# Mutating a nanobody against an integron gene cassette protein

The target is a bacterial integron gene cassette protein: MAEGSDREISVDDSISVEPLDADKVQRIQTFLGLAGLQGAPSLSDAGIFYVRPHDGISLGSSRVESALQHLKTQYHQLRFELLSE

The starting nanobody, numbered sequentially along its chain, is: QVQLQESGGGLVQAGGSLRLSCAVSGITLVPDYMYWYRQAPGKQRELVAIIDKRNRTDYADSAKGRFTISRDNTKNTVYLQMDNLKPEDTAVYYCNAFYWTPGYWGQGTQVTVSS

All structures and binding effects here are computational predictions, not experimental measurements.

## Trial 1: Y33T + D58E

Versus the starting design, Y33T + D58E is predicted to bind worse. In CDR1, Y33 packs on target G39 and A40 and hydrogen-bonds to target R52. In CDR2, D58 rests on target L43 and hydrogen-bonds to the L43–S44 loop. The mutant cannot be placed reliably on the target, so losing the ring, lengthening the acid or both could be responsible.

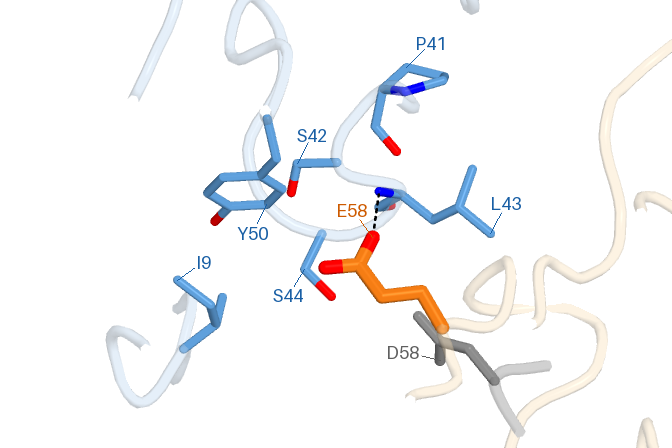
D58E near target S42, L43 and S44, with the old side chain in gray, the new one in orange and target residues in blue. Each close-up shows one of several predicted models, with close polar atoms joined by dashes; only those that persist from model to model count as bonds in the text.

## Trial 2: I50F + G103K

The model says I50F + G103K greatly weakens the interface. CDR2's I50 lies against target L43, a natural hydrophobic pairing, while CDR3's G103 only grazes target Q26. With no trustworthy model of the mutant complex, the two effects cannot be separated here.

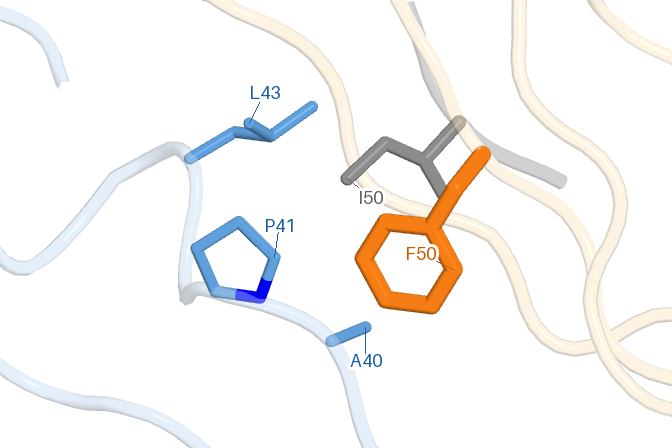
I50F beside target A40, P41 and L43.

## Trial 3: R54K

R54K is predicted to be affinity-neutral and is not kept. The arginine in CDR2 hardly reaches target E85, whereas lysine packs against it and forms a salt bridge. Meanwhile, binder W105 loses its packing on target A22, which may offset the gain.

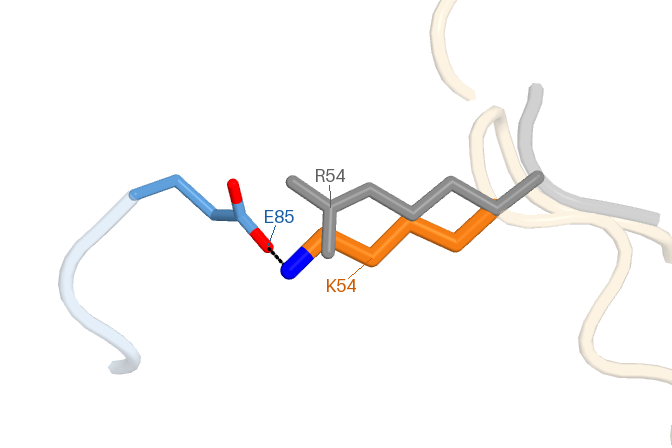
R54K beside target E85.

## Trial 4: I50F

Modelling I50F alone suggests poorer binding. Isoleucine's contact with target L43 gives way to an uncertain binding arrangement, so hydrophobicity is apparently not enough here. The drop is smaller than in trial 2, suggesting that G103K added to that loss.

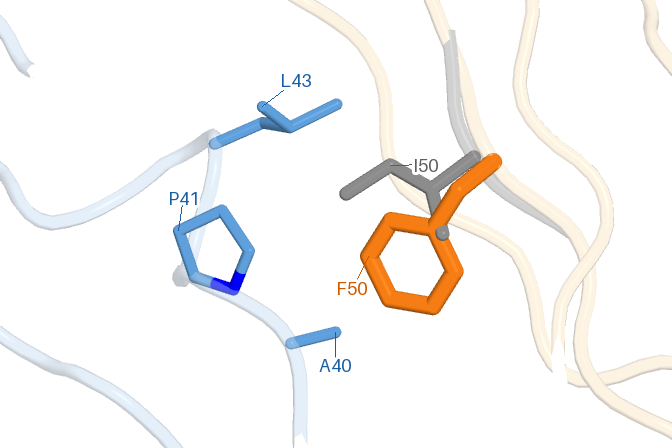
I50F with target A40, P41 and L43.

## Trial 5: R56Q + D58K

After R56Q + D58K, the binder is expected to hold the target more loosely. Glutamine removes a positive charge from CDR2 that sat near the equally positive target R52. Lysine, however, replaces the carboxylate that hydrogen-bonds to target L43 and S44. No dependable complex emerges to show which matters more, and the starting design remains the best so far.

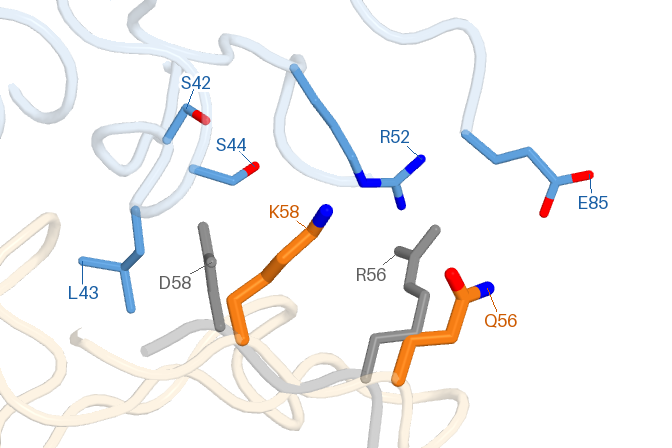
R56Q + D58K near target S42, L43, S44, R52 and E85.

## Trial 6: D32Y

Versus the best design so far, D32Y is predicted to bind better, and it is carried forward. The aspartate in CDR1 packs on target Q38, yet the tyrosine makes no lasting target contact. Elsewhere, binder Y99 gains packing on target H54 and binder Y33 leaves target G39. The benefit may be indirect, through a shift in how the loops sit.

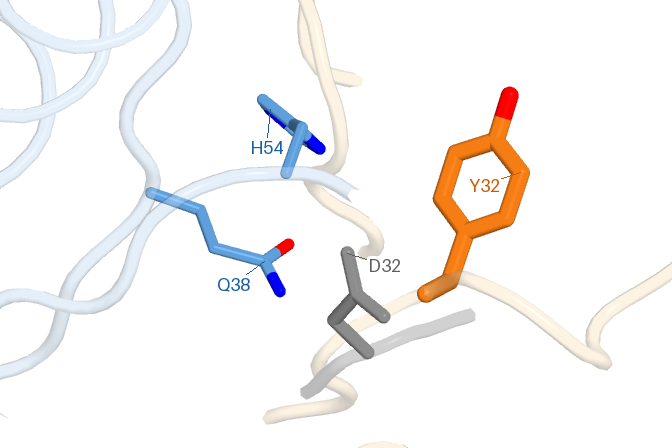
D32Y near target Q38 and H54.

## Trial 7: T57I

The model says T57I leaves the interface about as strong as before. Neither side chain at this CDR2 position keeps a contact with the target, which probably explains why a more hydrophobic residue makes little difference. T57 stays.

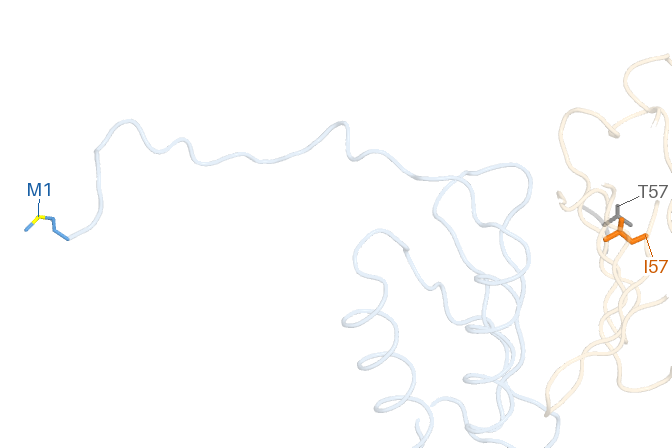
T57I with target M1.

## Trial 8: P102G

P102G is predicted to enhance affinity by a large margin, and it joins D32Y in the best design so far. Neither residue steadily touches the target, but their CDR3 neighbours rearrange. Binder W100 leaves target G33 and gains a hydrogen bond to target H54, while binder T101 settles on G33 and L34 of the target helix. Swapping rigid proline for flexible glycine plausibly lets the loop adopt a better-fitting shape.

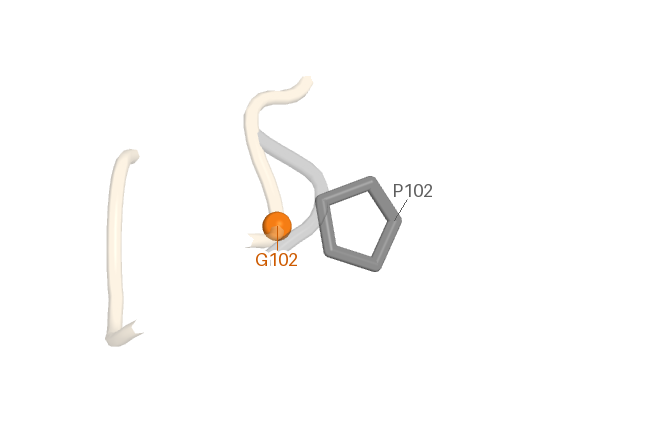
P102G, with no target residue close enough to be drawn.

## Trial 9: F98Y

Modelling F98Y suggests poorer binding. CDR3's F98 packs on Q29 and T30 of the target helix. Tyrosine keeps the Q29 contact and hydrogen-bonds to T30's side chain and backbone, but packing on T30 is lost, both here and from binder T101. Binder R56 also comes away from target R52. The new bonds may not repay the lost packing and the cost of taking a hydroxyl out of water.

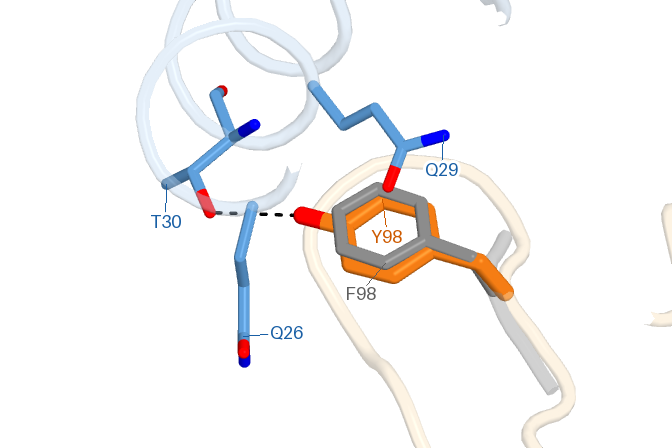
F98Y beside target Q26, Q29 and T30.

## Trial 10: Y59T + Y99N

After Y59T + Y99N, the binder is expected to hold on more loosely than the best design so far. Position 59 in CDR2 only brushes the target before and after. In CDR3, Y99 packs on target H54, but asparagine does not. Binder W100 also loses its H54 hydrogen bond and its contact with target G36, and T101 leaves target T30. Binder I50 and F98 gain some packing, apparently too little. The CDR3 losses point toward Y99N, though it is not tested alone.

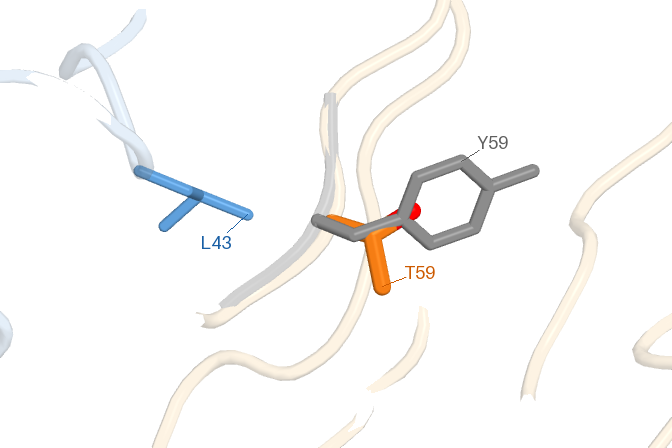
Y59T beside target L43.

## Trial 11: D58Y

Versus the best design so far, D58Y is predicted to bind worse. Aspartate packs on target L43 and hydrogen-bonds to its backbone and to target S44. Tyrosine loses those bonds and merely skims target L43 and R52, while binder I50, R54 and R56 each give up a contact. A short polar side chain seems to suit this loop better than a ring.

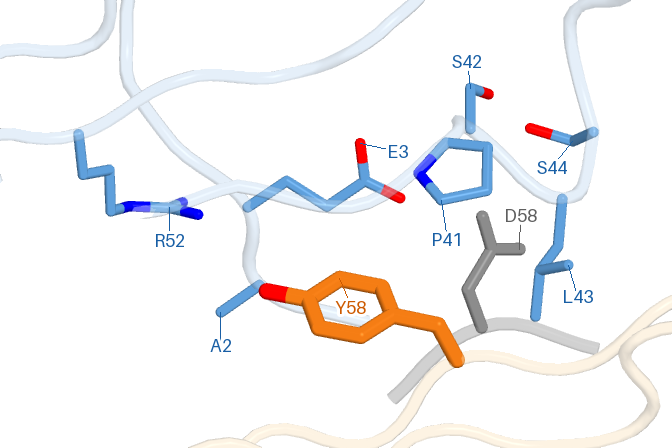
D58Y near target L43, S44 and R52.

## Trial 12: I50W + N55G

The model says I50W + N55G strengthens the interface, and both mutations are carried forward. Tryptophan keeps isoleucine's packing on target A40 and L43, reaches the target's Y50 and hydrogen-bonds to the backbone of target P41. Its ring NH is a donor that phenylalanine lacks, which may explain the contrast with I50F. Position 55, also in CDR2, makes no stable target contact either way, but glycine could help the loop adjust, so the credit belongs to the pair.

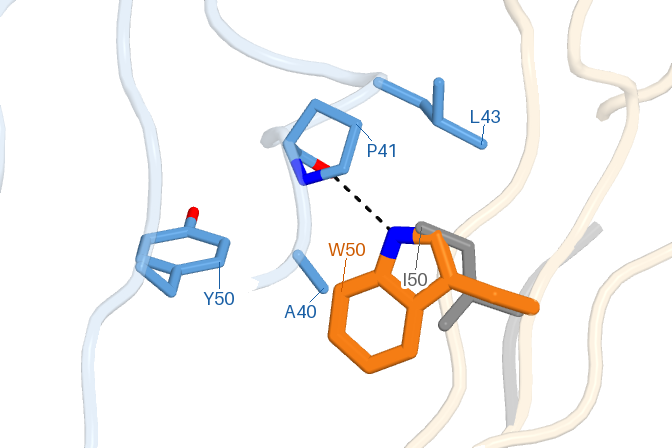
I50W beside target A40, P41, L43 and Y50.

## Trial 13: D58I

D58I is predicted to reduce affinity. Isoleucine still packs on target L43 but cannot make aspartate's hydrogen bonds to the L43–S44 loop. Salt bridges shift too: binder D52 gains one with target R52, and binder K53 loses one with target E85. Together with the other mutations at 58, this suggests a need for hydrogen-bond acceptors at just the right reach.

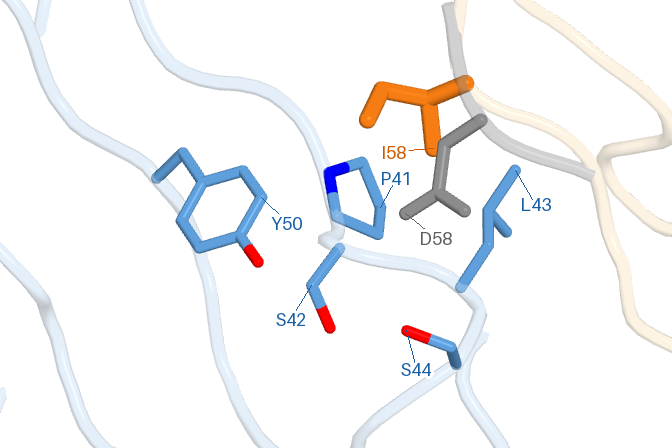
D58I near target P41, L43 and S44.

## Trial 14: R56K

Modelling R56K suggests poorer binding. Despite their like charges, binder R56 packs against target R52, and it also forms a salt bridge with target E85. Lysine does neither and lies against target Y50 instead. Binder D52 pairs with target R52, but K53 loses its bridge to target E85, and D58 and K64 lose hydrogen bonds to target S44. Arginine's broad, flat tip seems to offer something that charge alone does not.

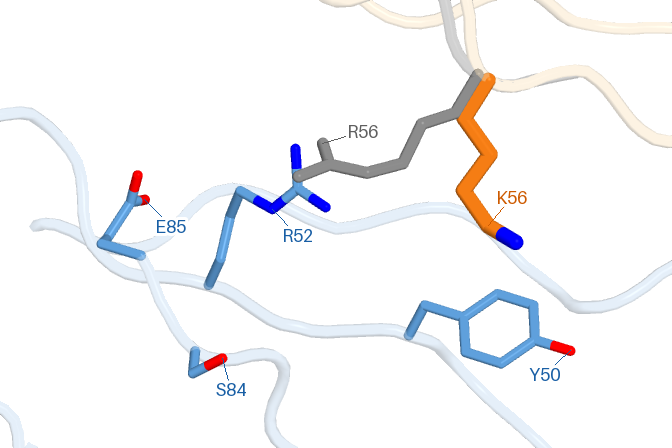
R56K near target Y50, R52 and E85.

## Trial 15: Y59F

After Y59F, the binder is expected to hold on about as tightly as the best design so far. Both rings make only glancing contact with target L43 and S44, so the hydroxyl appears dispensable. The mutation is not kept.

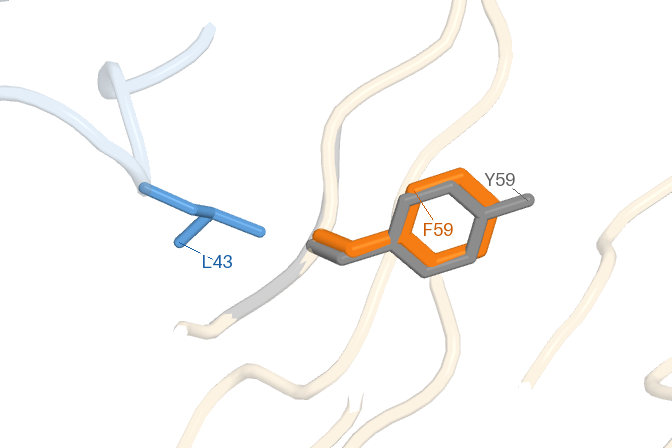
Y59F beside target L43.

## Trial 16: Y33D + F98W

Versus the best design so far, Y33D + F98W is predicted to bind about equally well and is not adopted. D33 gives up tyrosine's packing on target A40 but hydrogen-bonds to target Q38 and forms a salt bridge with target R52. W98 keeps the packing on target Q29 and T30, adds Q26 and makes a backbone hydrogen bond with Q38. However, binder K53 and R56 both lose their salt bridges to target E85, so gains and losses may cancel.

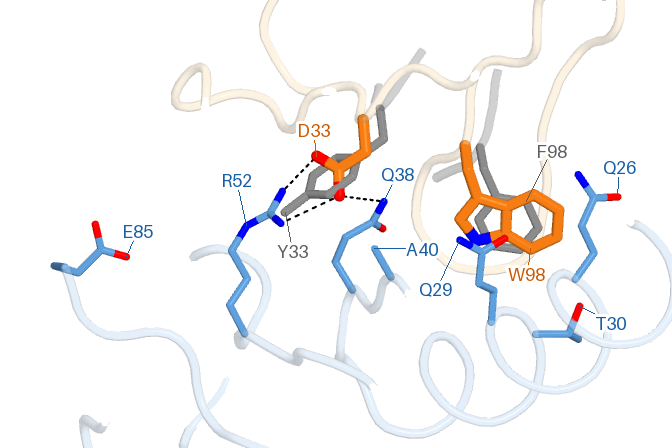
Y33D + F98W near target Q26, Q29, T30, Q38, A40, R52 and E85.

## The final design

The best design overall carries D32Y + I50W + N55G + P102G and is predicted to bind far better than the start, with a confidently modelled interface.

Its sequence is: QVQLQESGGGLVQAGGSLRLSCAVSGITLVPYYMYWYRQAPGKQRELVAWIDKRGRTDYADSAKGRFTISRDNTKNTVYLQMDNLKPEDTAVYYCNAFYWTGGYWGQGTQVTVSS

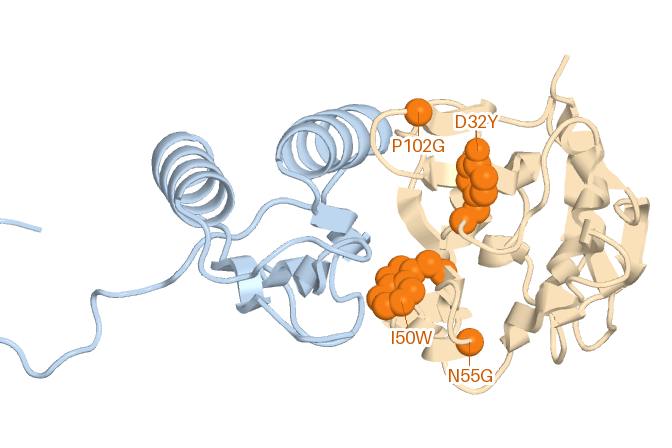
The final complex, with the target in pale blue, the binder in pale orange and side chains that differ from the start as orange spheres.

## What this target wants

Around target A40–S44, the predictions favor tryptophan at binder position 50, tested together with G55, for packing and a backbone hydrogen bond. They also favor a short, hydrogen-bonding aspartate at 58. Binder Y33 and L47 add packing, and K53 and R56 pair with target E85, with arginine preferred to lysine at 56.

Along the target helix and at target H54, the predictions favor aromatic side chains at binder 98–100, and a flexible glycine at 102 that appears to help W100 and T101 settle. Binder Y35 and W105 hydrogen-bond to target Q29 and Q26. Tyrosine is favored at binder 32 even without a steady contact.

The changes to avoid, on these predictions, are phenylalanine at 50, tyrosine at 98, replacing D58 and probably losing the ring at 99. The swaps at 54, 57 and 59 offer no gain, and a new hydrogen bond or salt bridge seems to count for little when it displaces contacts elsewhere.